Nanobody variants against a Paenibacillus helix-turn-helix protein

The surface that this nanobody covered on its target, a helix-turn-helix protein from Paenibacillus, was almost entirely helical. It took in the end of one helix, the start of the following loop and two helical stretches later in the chain, with leucines interspersed among acidic, basic and small polar residues.

Target sequence: MSNKSNEKITTIGLDIRESRLKLKYSQAQLALKLDVDKTTISAWERDIRFPNEDYLLRLSTVLGLSLRHLLMVSKNKKMAGLTT

Starting nanobody sequence: QVQLVESGGGLVQAGGSLRLSCAASGFTSSIKFMAWFRRAPGKEREFVAAIDTGDGTTYYADSVKGRFTISRDHAKNTVSLQMNSLRPEDTAVYYCAAFAILRDSSGILRTRTYWGQGTRVTVSA

Backbone model:
């Protein structure tokens, strides 16, 4: 019948956080690998700011995330006007 | 020393085709992706296409899907972008990029993006 409560919602921030933790990286360690401030990682993981497409390729490289998925989710956030 | 050299840009009429090439040399690190970005006058640089150098998987911006094809010469670190059905909105400077994993002077593994100088593509109406 109704199963909307079982629908999983995935965000770029959740993907980054989960993958970072699986690799056992701190936010500071990930920031170093991407040459950004730790506060940038925190903002991305909280979905306050969104990585531009250049950083999506870097995130895919460092975290092993699917680039196709990151590009798809990032496009939806650009439509909402939340990129930095 | 790392070099990325683009070629193949020029002037073409709408509906036409161009093939861009990018030769990469001097890399001692692992290149993970090779990619094309573009910058139109007065706009920010945007992603066009990428290829995973390990498994050959390709990625495209929605605006170019079905019209552009990225490919890599498996014998060399050379990437090409075949651009078909060109439109005036494809007018831009096109940049080759390589995304690499390298060890910095402190021995820490880092990622780095290397950029070419760009090649101009002009699509006239």
């Amino acid at each position: 019948m109704s199963n909307k409560s079982n629908e999983k919602i995935t965000t770029i921030g959740l993907d980054i956080r989960e993958s970072r933790l699986k690799l056992k990286y701190s936010q500071a360690q990930l920031a170093l690998k991407l040459d950004v401030d730790k506060t940038t990682i925190s903002a991305w993981e909280r979905d306050i700011r969104f990585p531009n497409e250049d950083y999506l390729l870097r995130l895919s490289t460092v975290l092993g995330l699917s680039l196709r998925h990151l590009l798809m989710v990032s496009k939806n956030k650009k439509m909402a006007g939340l990129t930095t | 020393q790392v070099q990325l050299v683009e070629s193949g840009g020029g002037l073409v009429q709408a509906g036409g085709s161009l093939r861009l090439s990018c030769a990469a040399s001097g890399f001692t690190s692992s290149i993970k992706f090779m990619a094309w970005f573009r910058r139109a006058p007065g706009k920010e640089r945007e992603f066009v296409a990428a290829i995973d150098t390990g498994d050959g998987t390709t990625y495209y911006a929605d605006s170019v899907k079905g019209r552009f094809t990225i490919s890599r010469d498996h014998a060399k670190n050379t990437v090409s972008l075949q651009m078909n059905s060109l439109r005036p909105e494809d007018t831009a400077v096109y940049y080759c990029a390589a995304f690499a994993i390298l060890r910095d002077s402190s021995g820490i593994l880092r990622t780095r993006t290397y950029w070419g100088q760009g090649t101009r593509v002009t699509v006239s109406a």

Every structure and every effect on binding described here was predicted by computation, with nothing measured. Residues are numbered sequentially along each chain, without an antibody numbering scheme. Each round made one edit to the parent, meaning the best design up to that point, and compared the variant with it.

Round 1. I101A, in CDR3, was predicted to be helpful. The starting design could not be placed on the target with confidence, whereas the variant took up a defined pose in which A101 just grazed target T61. Since alanine contributed so little contact, the likely benefit was the removal of an obstructing isoleucine, although there was no reliable earlier pose to check this against. The variant became the parent.

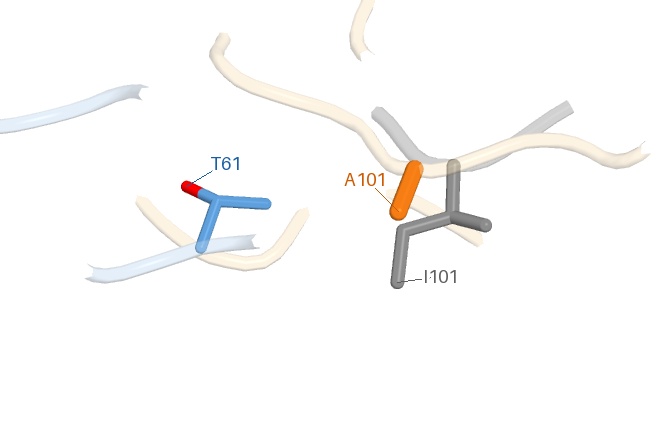
The I101A edit beside target T61, with the old side chain in gray, the new one in orange and target residues in blue. These views use one predicted model apiece and draw its polar contacts as dashes; some don't hold up in repeat predictions, and the text doesn't count them.

Round 2. L109Y, also in CDR3, scored below the parent. Both leucine and tyrosine reached target K33 through a hydrogen bond from the binder's backbone, so the contacts did not explain the decline. The larger ring may have suited the loop's conformation less well. Leucine stayed.

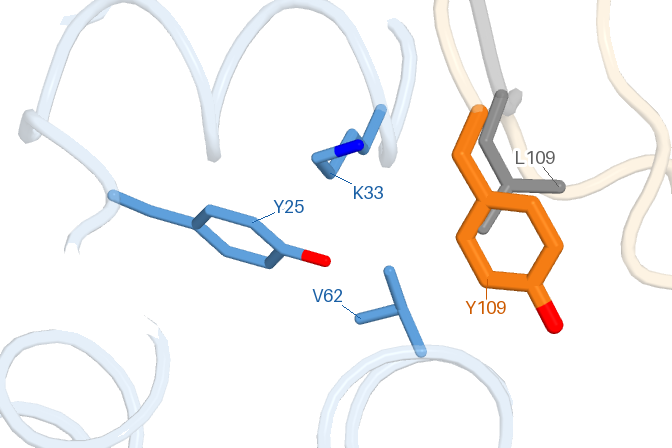
The L109Y edit with target Y25, K33 and V62.

Round 3. I108F, one position earlier in the loop, left predicted affinity about where it was. Isoleucine rested against target L32, and phenylalanine kept that contact while extending to target K33. The extra reach brought no evident advantage, and the edit was not kept.

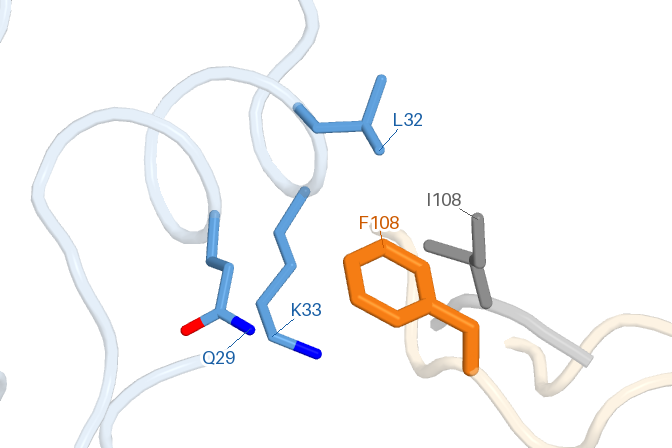
The I108F edit with target Q29, L32 and K33.

Round 4. With F99V, near the start of CDR3, predicted affinity rose sharply. Phenylalanine had lain against target D54, L57 and R58, while valine touched only the last two. The surrounding interface shifted as well. Binder T111 gained backbone and side-chain hydrogen bonds to target R58, and the backbone of binder F47 gained one to target E53. In exchange, binder F37 and F47 lost contact with target L57, and T111 with target L34. The bulky ring had probably kept the two surfaces from settling into this arrangement. V99 was carried forward.

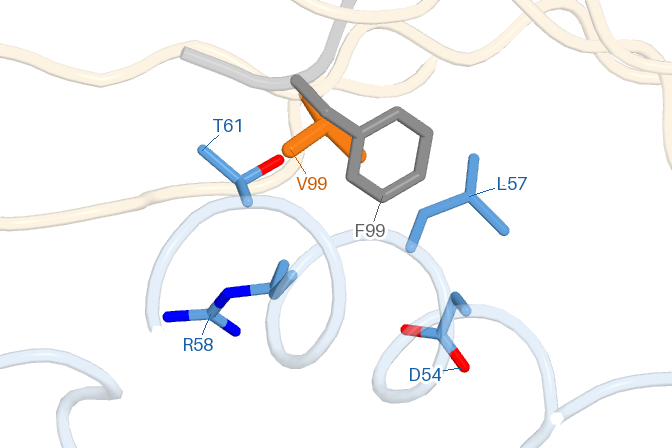
The F99V edit with target D54, L57, R58 and T61.

Round 5. T111V, in CDR3, was predicted to stabilize the complex. Replacing the hydroxyl with a methyl removed the side-chain hydrogen bonds to target R58 and to the backbone of target K33. The residue's own backbone still bonded to both, and its side chain still nestled against target R58, T61 and V62. On either side, binder R110 and R112 gained salt bridges to target D35. A nonpolar group of the same shape may have been easier to bury here, and the new bridges may have added to the gain. This variant became the parent.

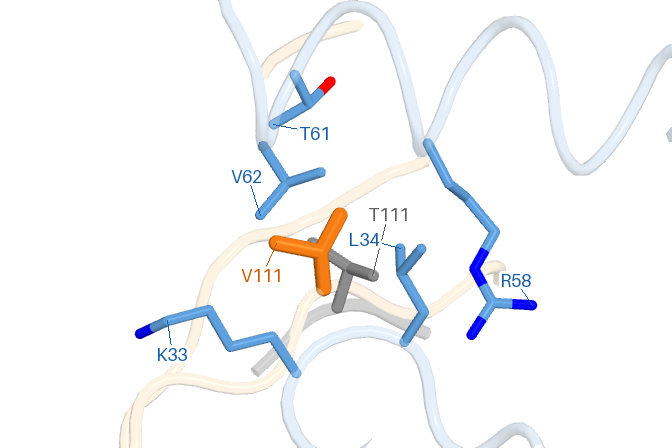
The T111V edit among target K33, L34, R58, T61 and V62.

Round 6. F33Y, in CDR1, scored about level with the parent. Either ring lay across target L57, S60 and L67, and the tyrosine hydroxyl added a hydrogen bond to S60. That bond perhaps only repaid the cost of taking the hydroxyl out of water. The parent kept phenylalanine.

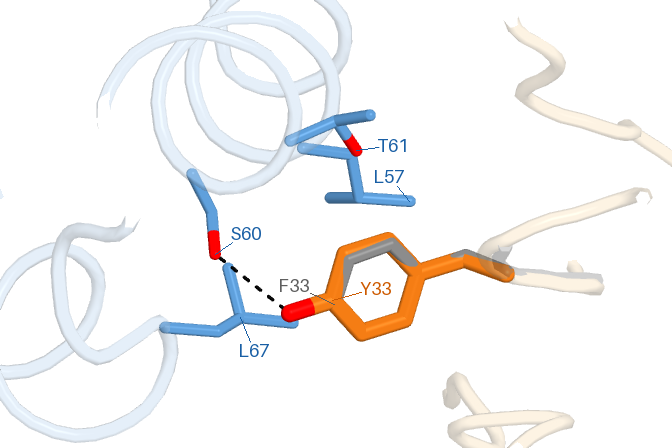
The F33Y edit with target L57, S60, T61 and L67.

Round 7. V111W, in CDR3, was expected to hurt binding severely. Valine had fitted against target R58, T61 and V62 while its backbone bonded to target K33 and R58; with tryptophan, no reliable pose emerged. The indole was probably too large for a spot where the two backbones came so close, and the edit was discarded.

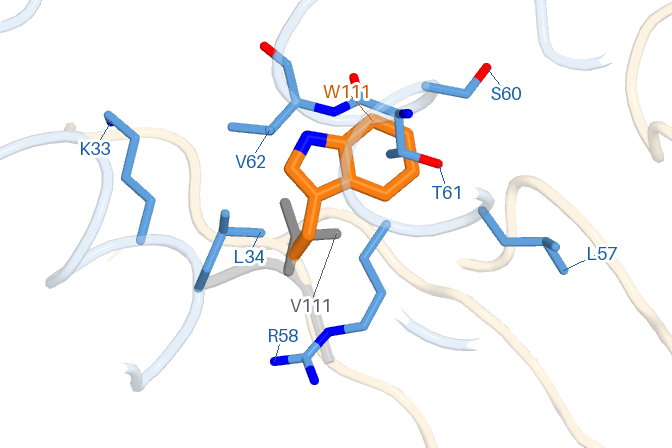
The V111W edit laid onto the parent's pose, with target K33, L34, L57, R58, S60, T61 and V62.

Round 8. F33I, in CDR1, was predicted to be harmless, though no improvement. Isoleucine held on to target L57 but no longer reached target S60 or L67. Meanwhile binder F37 came into contact with L57, and binder V99 with target T61, which may have offset the loss. The parent was unchanged.

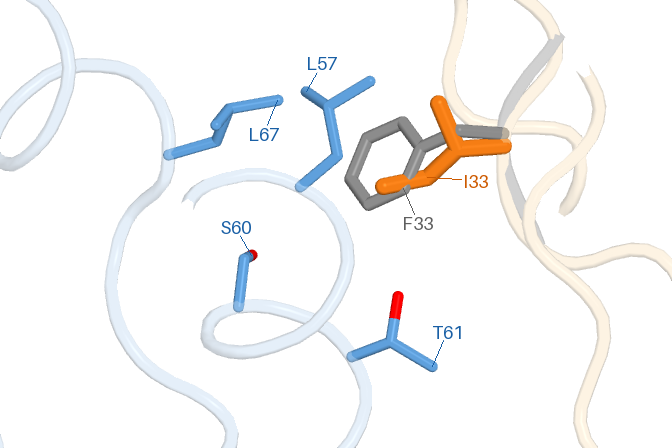
The F33I edit with target L57, S60, T61 and L67.

Round 9. F33W, at the same position, lowered predicted affinity. Tryptophan still covered target L57 and L67, but traded the contact with target S60 for a hydrogen bond to target T61. Binder F37 picked up L57, and binder T113 bonded to target R58. In CDR2, however, T58 lost its backbone hydrogen bond to target R68, and Y59 parted from target L71. The larger ring may have nudged that side of the nanobody away. F33 was retained.

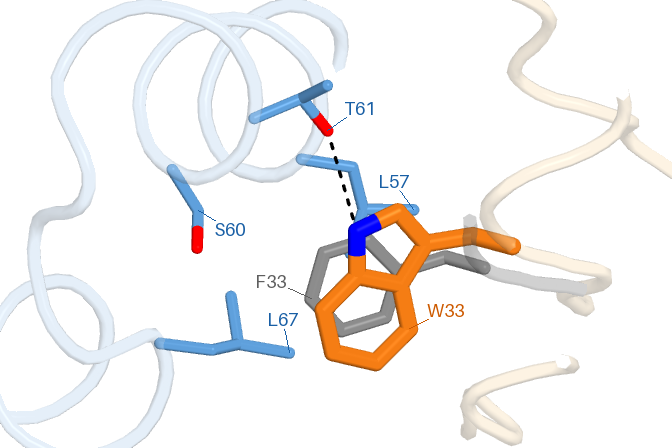
The F33W edit with target L57, S60, T61 and L67.

Round 10. K32G, in CDR1, was predicted to be harmful. The lysine had leaned on target T61, whereas glycine made no lasting contact, and binder V111 lost its backbone hydrogen bond to target R58. New contacts from binder R110, R112 and T113, to target L32, D35 and R58 respectively, did not make up the difference. Lost packing and a more flexible CDR1 were both plausible causes. Lysine stayed.

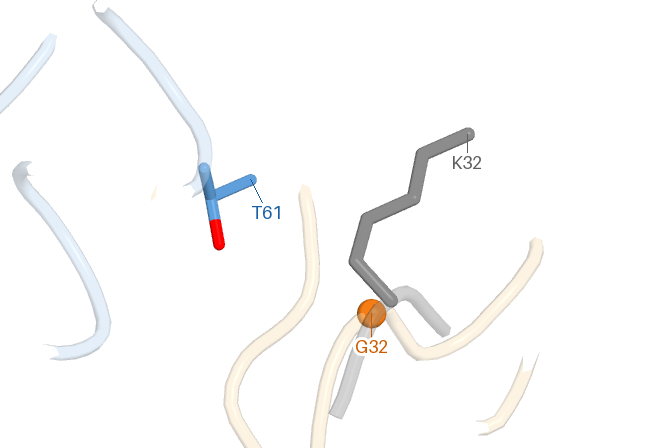
The K32G edit beside target T61.

Round 11. R110Y, in CDR3, was expected neither to help nor to hurt. Arginine had touched target L32 and K33 and formed a salt bridge with target D35; tyrosine kept only the K33 contact. Binder I108 also lost L32, and binder V111 its backbone bond to target R58, while binder K65 came near the like-charged target K75. Possible compensation came from binder F37 meeting target L57 and the backbone of binder L109 bonding to K33. The salt bridge thus appeared dispensable, but the edit was not adopted.

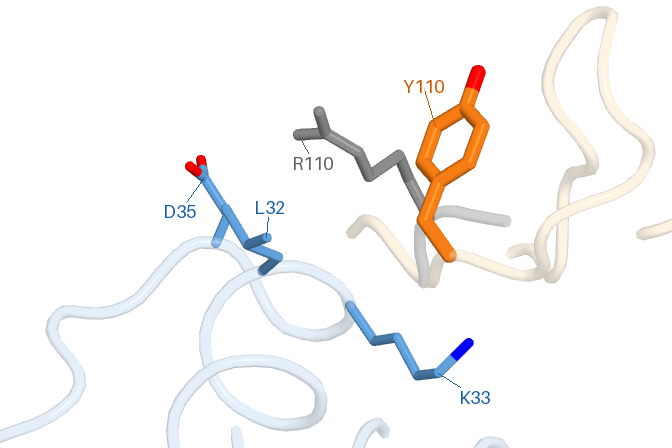
The R110Y edit with target L32, K33 and D35.

Round 12. A50M, in CDR2, was predicted to destabilize the complex. Alanine had only brushed target L57, and methionine reached far enough to press on target L67. At the same time, binder F47 lost target L71, and binder T58 and Y59 both lost their hold on target R68. The longer side chain seemed to act as a wedge, displacing more useful contacts than it supplied. Alanine was kept.

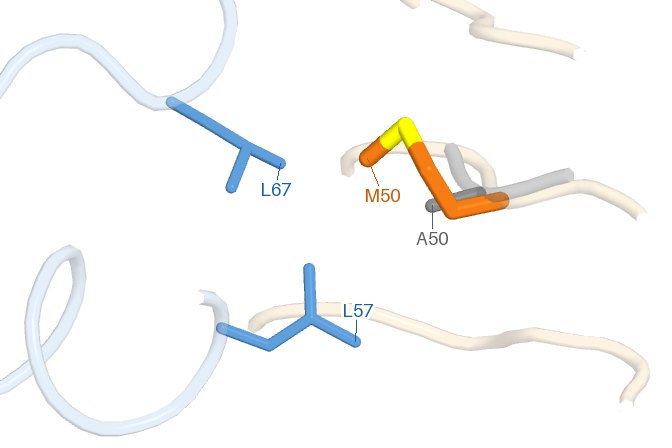
The A50M edit with target L57 and L67.

Round 13. R112Q, in CDR3, made little difference to predicted affinity. The arginine's salt bridge with target D35 gave way to glancing contacts with D35 and target R58, and the bridge from binder R110 disappeared too. Losing both so cheaply suggested that they contributed little, as is common for ion pairs exposed to water, and that they were not the main benefit of T111V. The parent stood.

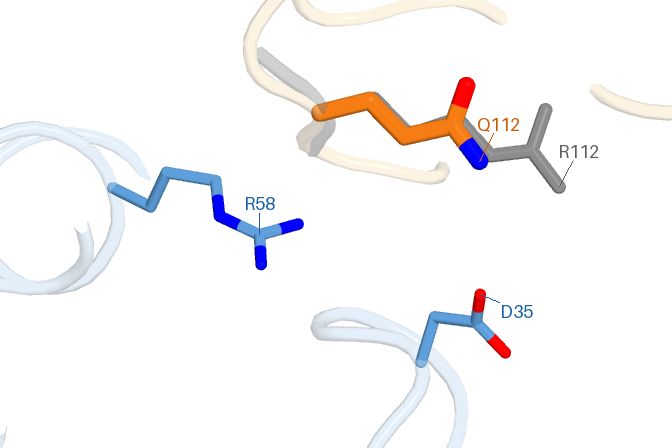
The R112Q edit with target D35 and R58.

Round 14. With T113D, near the end of CDR3, predicted affinity fell steeply. Threonine had sat against target D54 and hydrogen-bonded to it, but the aspartate variant could not be placed reliably. The edit would have put one carboxylate beside another and removed a hydrogen-bond donor, making charge repulsion the likely explanation. T113 remained.

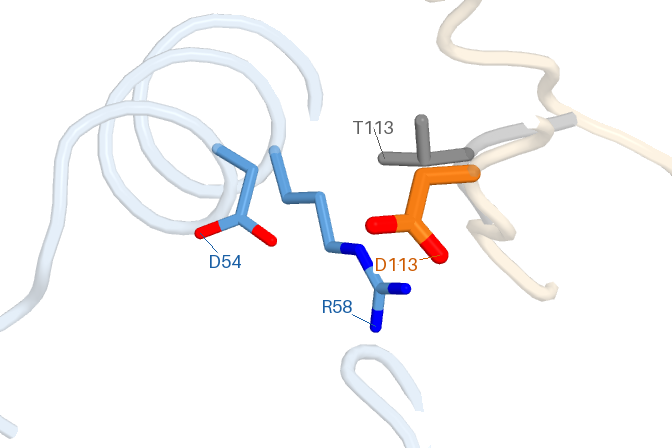
The T113D edit with target D54 and R58.

Round 15. Y59N, in CDR2, scored about the same as the parent. Despite its smaller size, asparagine touched the same target residues as tyrosine: L67, R68 and L71. Binder F37 gained contact with target L57, and binder T113 a hydrogen bond to target R58. An aromatic ring was apparently not required here, but the edit was not carried forward.

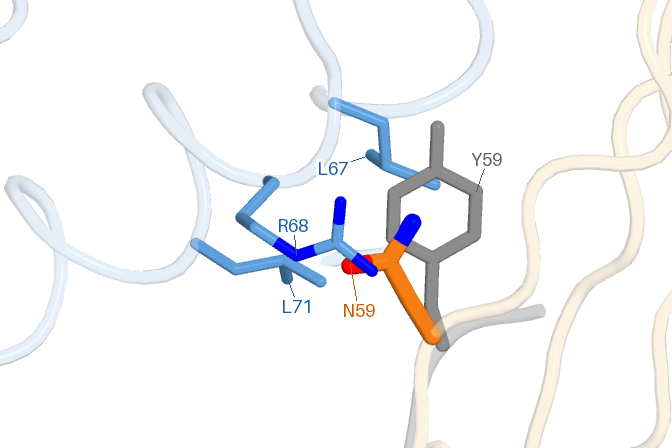
The Y59N edit with target L67, R68 and L71.

Round 16. V111Q, in CDR3, was predicted to be very harmful. In place of valine's close fit against target R58, T61 and V62, there was no dependable pose to inspect. Glutamine is both longer and more polar, and its amide probably found neither room nor suitable partners. Valine stayed.

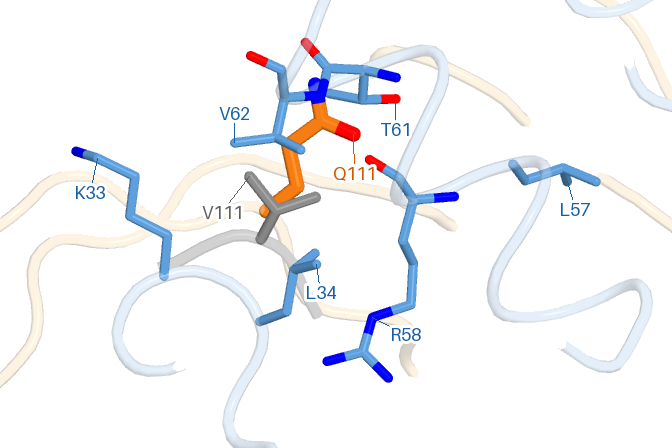
The V111Q edit laid onto the parent's pose, with target K33, L34, L57, R58, T61 and V62.

Round 17. V111M, at the same position, scored far below the parent. Methionine preserved the backbone hydrogen bonds to target K33 and R58 and the packing against target R58, T61 and V62. Binder R110, R112 and T113 even gained contacts nearby, although binder F33 lost target S60 and binder Y59 lost target L71. These changes alone hardly explained so large a drop. The longer, flexible chain may have fitted only under strain, disturbing the far side of the interface. The edit was dropped.

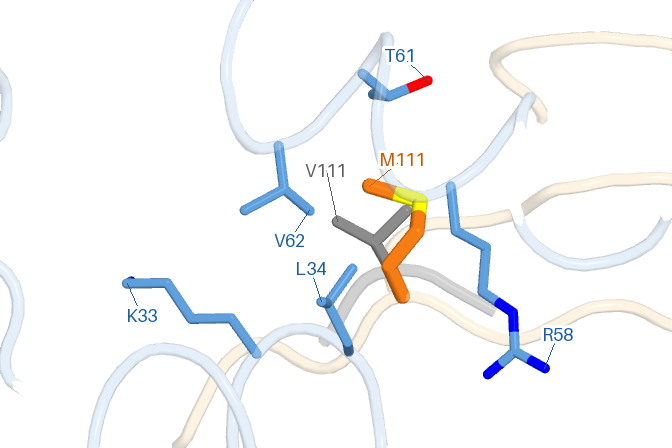
The V111M edit among target K33, L34, R58, T61 and V62.

The best design overall was the variant from round 5, which carried I101A, F99V and T111V. It scored far above the start, and its interface was predicted with confidence.

Final nanobody sequence: QVQLVESGGGLVQAGGSLRLSCAASGFTSSIKFMAWFRRAPGKEREFVAAIDTGDGTTYYADSVKGRFTISRDHAKNTVSLQMNSLRPEDTAVYYCAAVAALRDSSGILRVRTYWGQGTRVTVSA

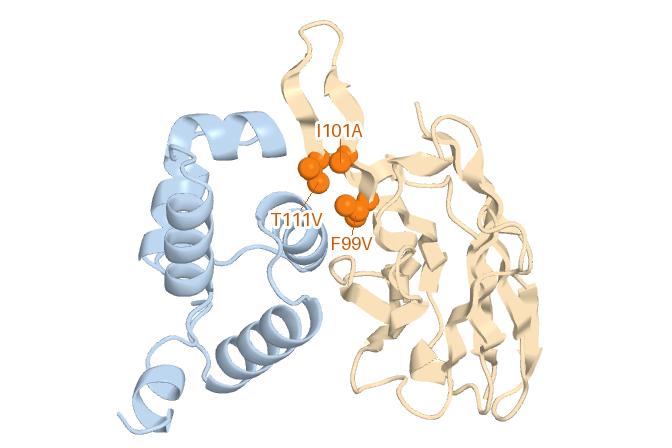
The whole final complex, with the target in pale blue, the binder in pale orange and the side chains that differ from the start as orange spheres.

Taken together, the predictions favored a binder that brought compact CDR3 side chains close to the target helix running from E53 to V62. Binder position 111 was especially demanding, pairing its backbone with that of target K33 while fitting against target R58, T61 and V62. It called for a small, branched, nonpolar residue: valine scored above threonine and far above tryptophan, glutamine or methionine. Smaller residues were also preferred at binder positions 99 and 101, valine over phenylalanine and alanine over isoleucine. At binder position 113, facing target D54, the neutral hydrogen-bonding threonine was strongly favored over aspartate.

Around this core, the models favored lysine over glycine at binder position 32, beside target T61, and alanine over methionine at position 50. Binder position 33 accepted phenylalanine, tyrosine or isoleucine against target L57, but fared worse with tryptophan. Binder T58 and Y59 held target R68, and Y59 also covered target L67 and L71, a role asparagine could fill. Framework residues F37, F47 and W115 lay over target E53 and D54, and framework D62 paired with target K75, though no edit tested their importance.

The predictions were tolerant of the edits at binder positions 108, 110 and 112, and placed little value on the salt bridges to target D35. They argued against extra bulk at binder positions 50, 99, 101, 109 and 111, against a negative charge facing target D54, and against trusting an added contact without checking what it displaced elsewhere.